A glutamate on a helix of the bacterial ATP-dependent Clp protease adapter protein ClpS marks the target site, placing a negative charge beside an arginine and a patch of nonpolar side chains.

Target sequence: MAQKHEHDTSVITESAPKQKLKKPPLYKVLLHNDNYTTREFVVAVLKEVFHKSETDAVQIMLHVHYNGVGVAGVYTYDVAETKIQTVEAAAQENDMPLRLSMEPEEG

Starting 84-residue minibinder: SNPKLRFMPRYIALFKNVLPAFYRELARLAALIDADPGNQEARRKFSALHADAVGLVDVIADSEARAEEYRKQVERERANGGPQ

In silico complex, binder last:
């Protein structure tokens, strides 16, 4: 729940009302394939951190494996950042080079 | 590096249990394509899921081979006075 720069605009005094675009920006969290992270670890992360079903976790893992990158989920900026930090810390603890990134979702 | 993390038997079973779900959905998509050969979305979904099913079969085979290699390594270590 980090503070955002939510109010870099002139409308900070109107934090309750939204400016111009009403929908919050969302971000894809991306998993990147590598030759050393185990497939089992990727599935475990998708289930535990991203709350995917077993079927969905396996499909995402396969997509990452064969295409090089896959979407683990779509979240607001702060949630996406937190999930990335959580997963990369877990990967480091397990000696896996798994990397994640985030990019805006096109609506 | 923890060799036990690389071939946890629980995930072999998980992968094997997911495979029938892939086959059931492939059959459903095949029926949609049979009923409407011009259904491009069903064709695209079928092609993607078929690749996933082939990939999952490969993942299962690799996981089983790695599990067998781990078992052999443990047997060698016990025979040679390995840890435990």
């Amino acid at each position: 729940m980090a503070q955002k720069h939510e109010h870099d605009t002139s409308v900070i005094t109107e934090s309750a009302p939204k400016q111009k675009l009403k929908k919050p920006p969302l971000y894809k969290v991306l998993l990147h394939n590598d030759n050393y992270t185990t497939r089992e670890f990727v599935v475990a992360v998708l289930k535990e951190v991203f709350h995917k079903s077993e079927t969905d976790a396996v499909q995402i893992m396969l997509h990452v494996h064969y295409n090089g990158v896959g979407v683990a989920g779509v979240y607001t900026y702060d949630v996406a950042e937190t999930k990335i930090q959580t997963v990369e810390a877990a990967a480091q603890e397990n000696d896996m080079p798994l990397r994640l990134s985030m990019e805006p979702e096109e609506g | 590096s923890n060799p036990k993390l690389r071939f946890m038997p629980r995930y072999i079973a998980l992968f094997k249990n997911v495979l029938p779900a892939f086959y059931r959905e492939l059959a459903r998509l095949a029926a949609l394509i049979d009923a409407d050969p011009g259904n491009q979305e069903a064709r695209r979904k079928f092609s993607a899921l078929h690749a996933d099913a082939v990939g999952l079969v490969d993942v299962i085979a690799d996981s089983e081979a790695r599990a067998e290699e781990y078992r052999k390594q443990v047997e060698r270590e016990r025979a040679n006075g390995g840890p435990q």

That glutamate is the target's Glu40, its neighbour is Arg39, and the patch includes Val43, Val58, Met61 and Leu62. Two binder helices lie across this surface. Each step alters the parent sequence, meaning the best design so far. All structures and effects described here come from computation, and none has been measured experimentally.

## Step 1: F7R

F7R, in helix 1, is predicted to be very damaging. The binder's Phe7 grazes target Glu40, whereas arginine finds no lasting partner despite its complementary charge. Binder Tyr11 also loses contact with target Val43.

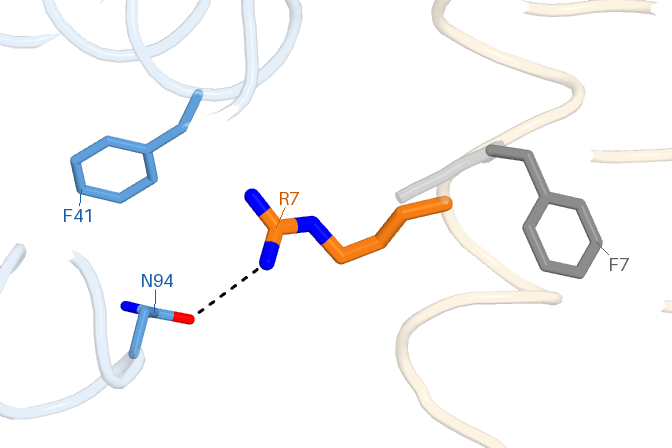
F7R near target Phe41 and Asn94, with the old binder laid onto the new pose, the old side chain gray, the new one orange and target residues blue. These views use one predicted model apiece and draw its polar contacts as dashes; the text goes by what most predictions agree on, which may be fewer bonds.

## Step 2: Y11M

With Y11M in helix 1, predicted binding is much weaker. The tyrosine rests against target Glu40, Val43 and Ala44, while the methionine variant cannot be placed reliably. The broad ring may help seat this particular parent sequence.

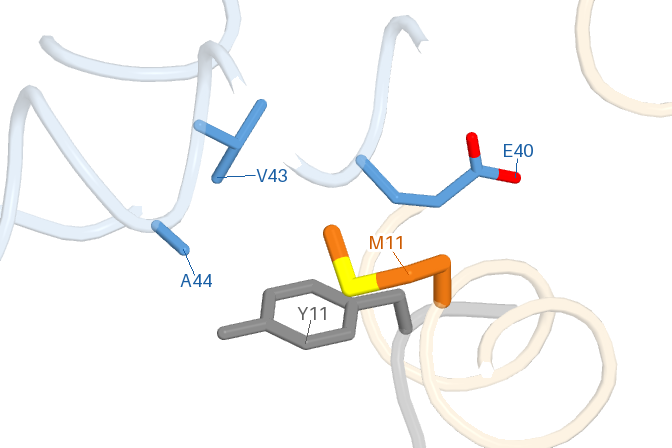
Y11M with target Glu40, Val43 and Ala44.

## Step 3: L14E and G55P

Combining L14E in helix 1 with G55P in helix 2 gives a far poorer predicted binder. Position 14 loses its packing against target Val43 and Glu54, while proline firms up a marginal contact with target Tyr66. Binder Leu49 gains target Gln59, but binder Tyr11 and Phe15 lose target Val43 and Val58, respectively. Charge repulsion from Glu54 or helix distortion by proline could be responsible.

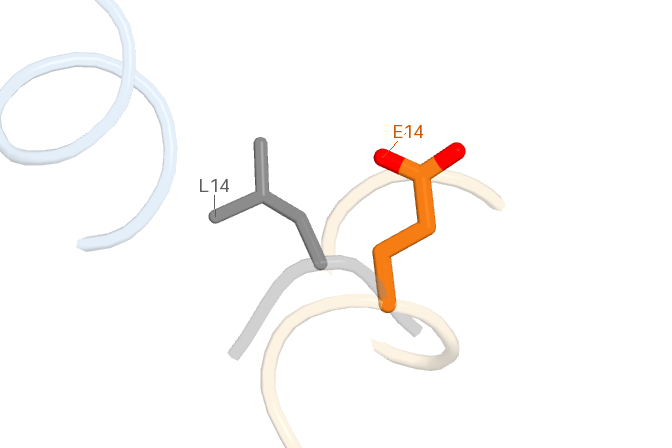
L14E, with the old binder laid onto the new pose.

## Step 4: L49M

The helix 2 change L49M is predicted to be tolerated, but brings no gain and is not kept. Both side chains only brush target Gln59, suggesting a peripheral position. Elsewhere, binder Lys4 picks up a contact with target Thr38.

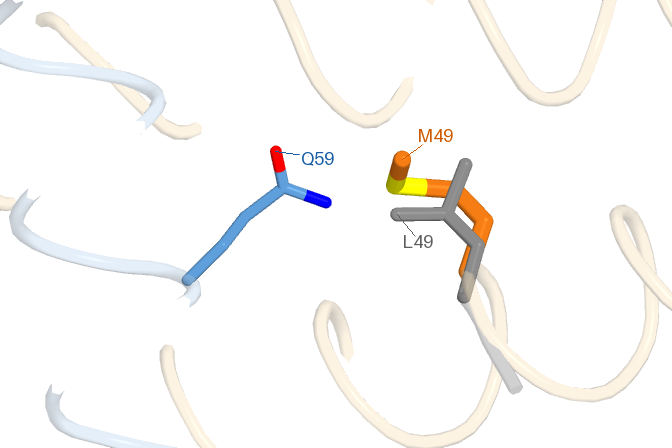
L49M beside target Gln59.

## Step 5: R6N and L56V

Predicted binding is far weaker with R6N in helix 1 and L56V in helix 2. In the parent sequence, Arg6 skims target Thr38 and Leu56 meets target Val58; the variant has no dependable placement. Valine may be too short to reach Val58, although the two changes are not separated.

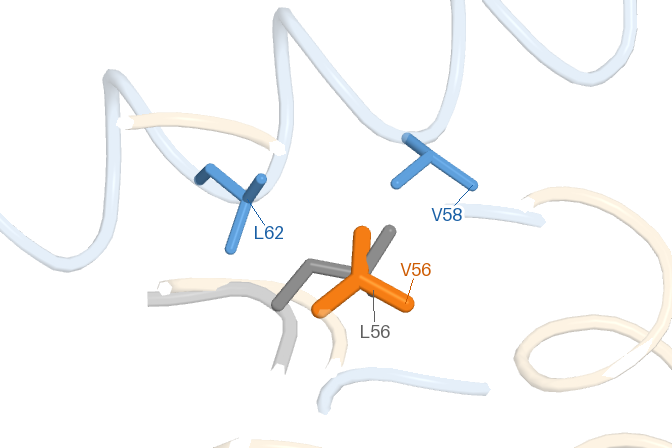
L56V with target Val58 and Leu62.

## Step 6: A65R

A65R, in helix 2, is predicted to be advantageous and enters the parent sequence. Neither alanine nor arginine consistently touches the target, so the contacts do not explain the gain.

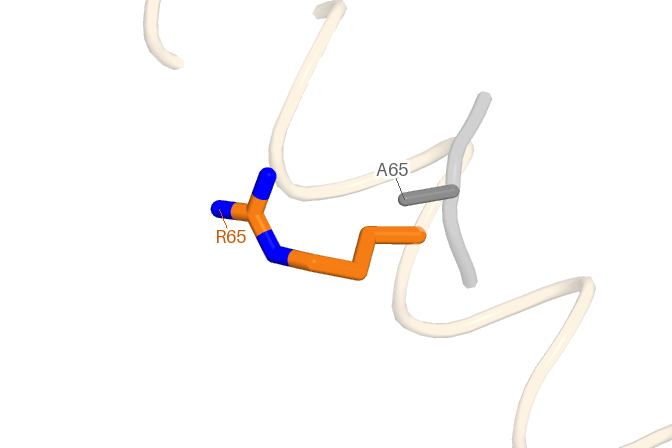
A65R, with no target residue near enough to draw.

## Step 7: F7P and D52L

Together, F7P in helix 1 and D52L in helix 2 are predicted to be severely damaging. Position 7 gives up faint contacts with target Glu40 and Asn94. Leucine at 52 still meets target Leu62 but cannot make the aspartate's hydrogen bond to target Gln59, and binder Phe22 loses target Val58. The missing bond, a helix strained by proline, or both may account for the decline.

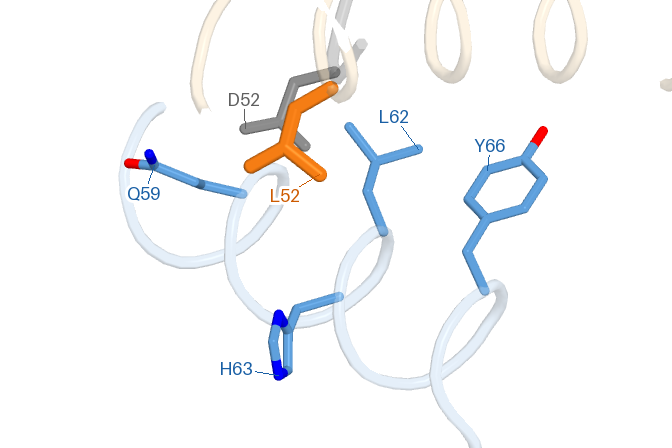
D52L among target Gln59, Leu62, His63 and Tyr66.

## Step 8: D34E

D34E, in helix 1, leaves predicted binding essentially unchanged and is not retained. The charge is conserved, and neither side chain engages the target.

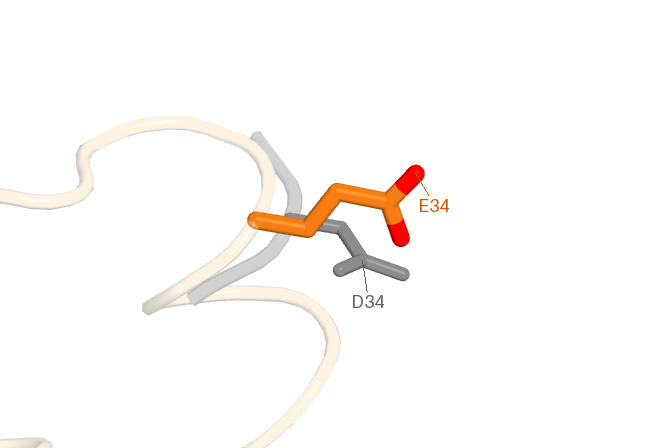
D34E, with no target residue in range.

## Step 9: Y11M

Repeated in the parent sequence carrying Arg65, Y11M yields a much poorer predicted binder. Methionine keeps the contacts with target Glu40 and Val43 but misses Ala44. The slimmer side chain may cover this surface less well in this background.

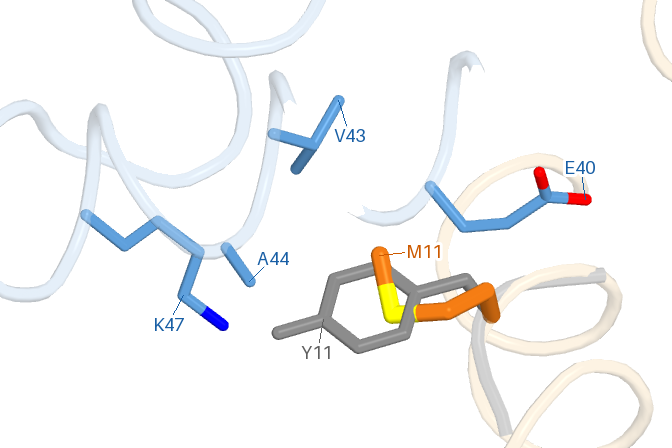
Y11M near target Glu40, Val43, Ala44 and Lys47.

## Step 10: L56K

L56K, in helix 2, makes predicted binding much weaker. Leucine lies against target Val58, and the lysine variant has no trustworthy bound arrangement. A likely reason is the cost of pressing a charge against a nonpolar patch.

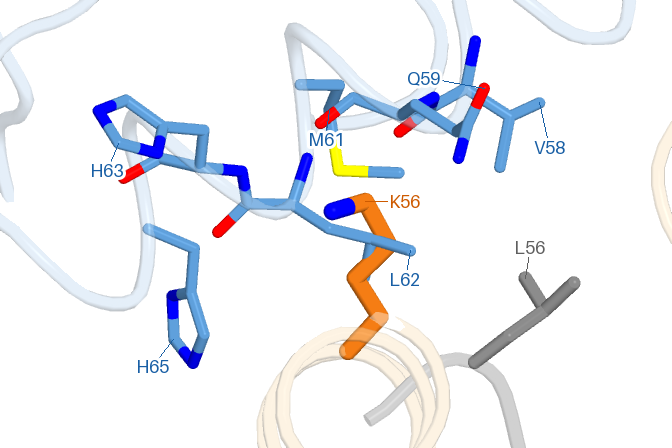
L56K laid onto the earlier design's pose, with target Val58, Gln59, Met61, Leu62, His63 and His65.

## Step 11: V59M and D62N

The helix 2 pair V59M and D62N is predicted to be highly damaging. Both original residues engage target Arg39, valine by packing and aspartate through a salt bridge. The variant's placement is uncertain, but added bulk at 59 or the loss of charge at 62 could upset that arrangement.

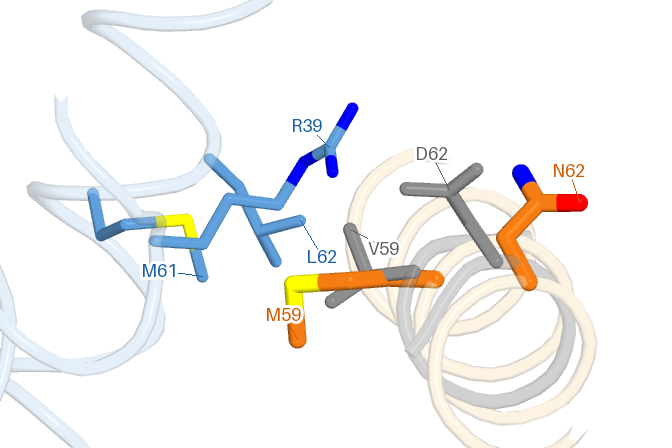
V59M and D62N with target Arg39, Met61 and Leu62.

## Step 12: Y11M and P20G

Y11M with P20G, both in helix 1, gives a better predicted binder, and both changes are carried forward. Binder Met11 again meets target Glu40 and Val43 without Ala44, while binder Phe7 now settles against Glu40. Position 20 has no sustained target contact before or after.

Only P20G distinguishes this variant from that of step 9, so it makes the difference when methionine is present. Removing proline may let the helix adjust to suit Met11. Its effect alongside the original tyrosine is untested.

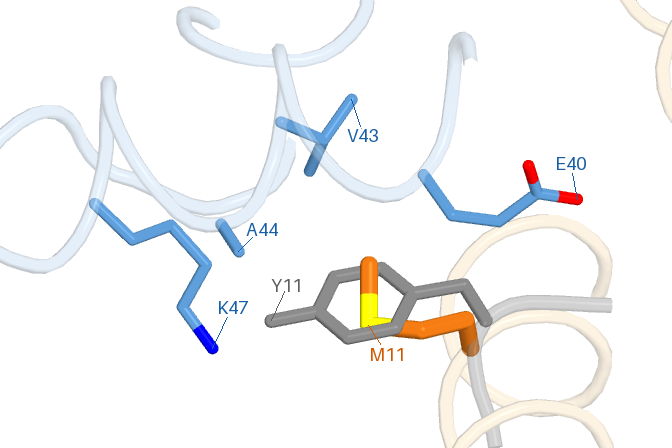
Y11M beside target Glu40, Val43, Ala44 and Lys47.

## Step 13: A79R

A79R, late in helix 2, is predicted to be neutral, and the parent sequence stands. Neither residue holds a contact with the target, consistent with a position outside the interface.

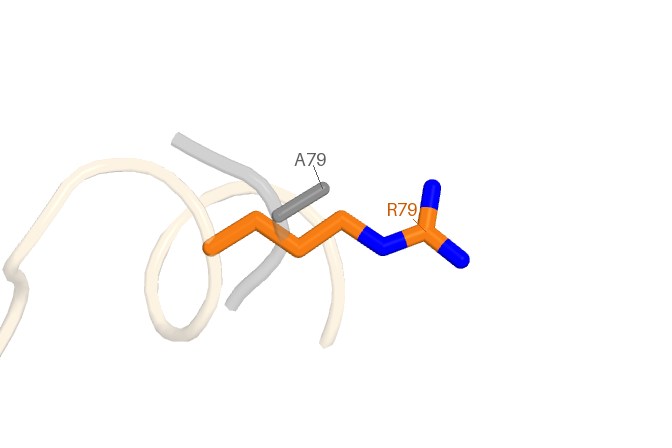
A79R, with no target residue close enough to show.

## Step 14: V59L

Predicted binding is far weaker after V59L in helix 2. Valine in the parent sequence touches target Arg39 and Met61, whereas leucine retains only Arg39. Both are nonpolar, so the site appears to select for compact shape, which also fits the methionine variant of step 11.

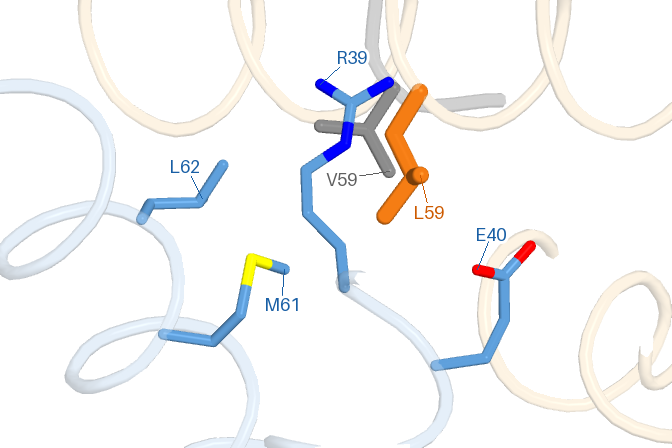
V59L among target Arg39, Glu40, Met61 and Leu62.

## Step 15: L49F

L49F, in helix 2, is predicted to be tolerated without benefit and is left behind. Like leucine and methionine, the ring makes only glancing contact with target Gln59, so extra nonpolar bulk seems to add little here.

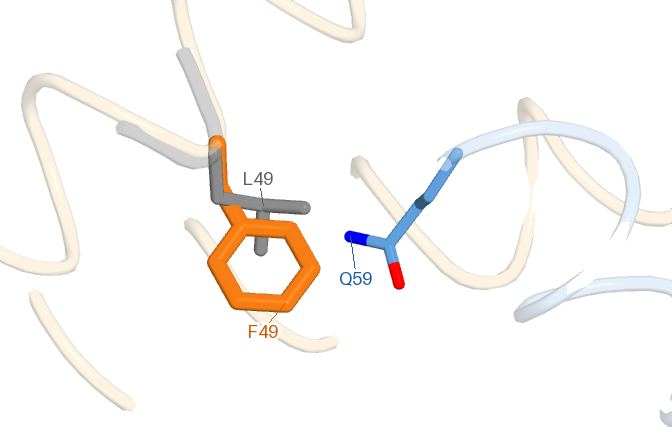
L49F next to target Gln59.

## Step 16: A21K and A79R

With A21K in helix 1 and A79R in helix 2, predicted binding is about the same, and neither is kept. Neither alanine engages the target. The long lysine just reaches target Thr55, and the arginine again finds no partner.

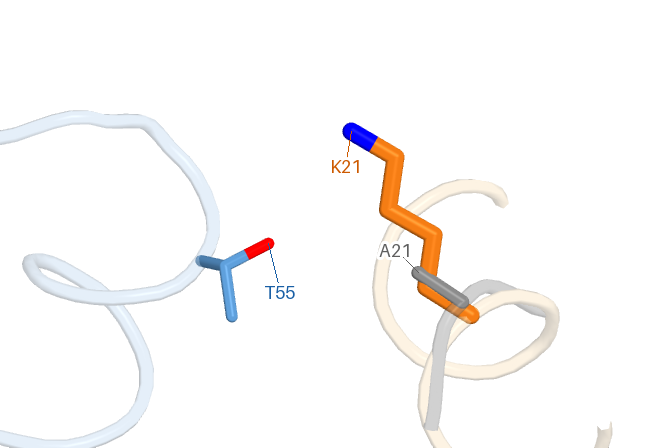
A21K near target Thr55.

## Step 17: L14Q

The helix 1 change L14Q produces a much poorer predicted binder. Leucine lies against target Lys47 and Glu54; glutamine keeps only Glu54, and binder Phe7 loses its packing on target Glu40. Together with the glutamate variant of step 3, this suggests that a nonpolar residue best suits the hydrocarbon stems of these charged side chains.

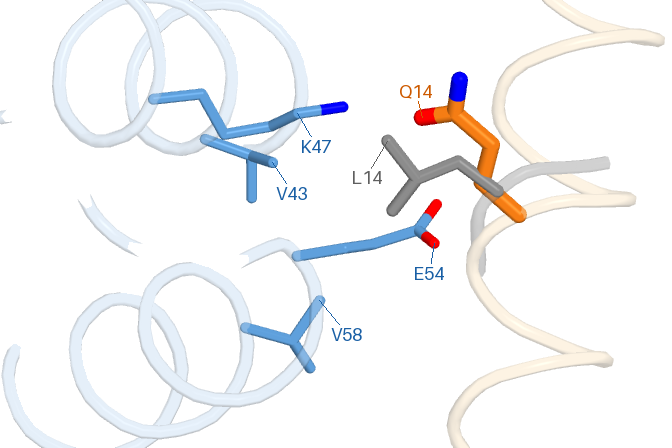
L14Q with target Val43, Lys47, Glu54 and Val58.

## Step 18: R66G

R66G, in helix 2, is predicted to be damaging. Glycine removes the salt bridge to target Glu40, and binder Phe7 also slips from that residue. A new contact between binder Lys4 and target Thr38 apparently does not compensate, and glycine may loosen the helix as well.

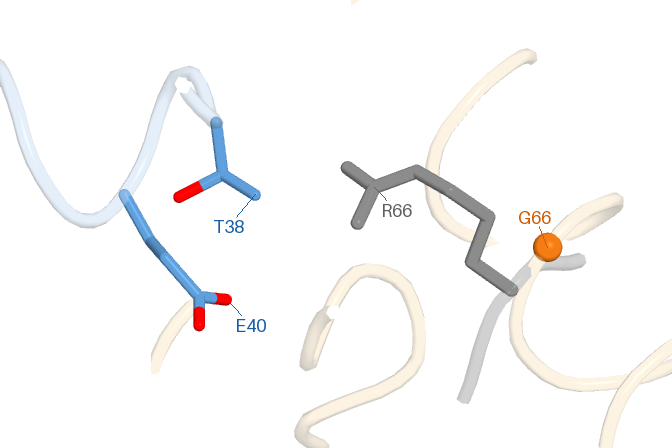
R66G with target Thr38 and Glu40.

## The final design and the site's preferences

The best design comes from step 12. It carries Y11M, P20G and A65R, has a confidently modelled interface, and is a far better predicted binder than the start.

Final sequence: SNPKLRFMPRMIALFKNVLGAFYRELARLAALIDADPGNQEARRKFSALHADAVGLVDVIADSERRAEEYRKQVERERANGGPQ

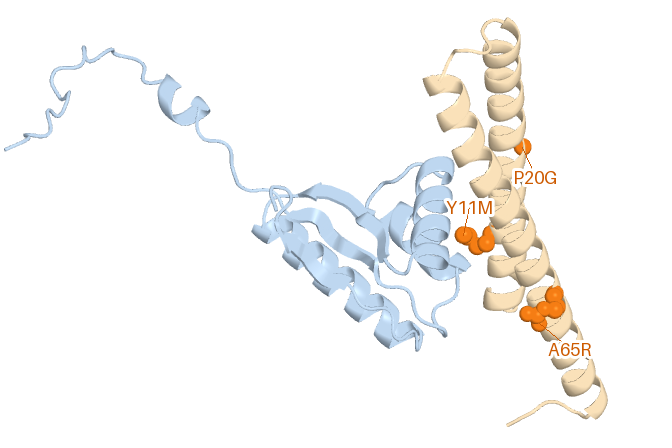
The final complex, with the target pale blue, the binder pale orange and the side chains that differ from the start as orange spheres.

The predictions favor a nonpolar binder face of Met11, Leu14, Phe15, Val18, Leu56 and Val59 over target Val43, Val58, Met61 and the stems of nearby charged residues. Leucine is preferred at 14 and 56 and compact valine at 59, while methionine at 11 is favored only in company with Gly20. Binder Phe7 and Met8 cover target Glu40, and binder Phe22 meets target Gln59.

Polar partners border this face: binder Asp62 pairs with target Arg39, binder Ser63 and Arg66 with target Glu40, and binder Asp52 with target Gln59. Of these, only Arg66 is tested alone, and the roles of binder positions 8, 15, 18, 22 and 63 rest solely on modelled contacts.

The predictions disfavor polar residues at 14, positive charge at 7 or 56, larger side chains at 59 and glycine at 66. New helical prolines are also suspect, though they appear only in paired changes. The substitutions tried at 21, 34, 49 and 79 make little difference, yet positions 20 and 65 show that residues outside the interface can still improve predicted binding.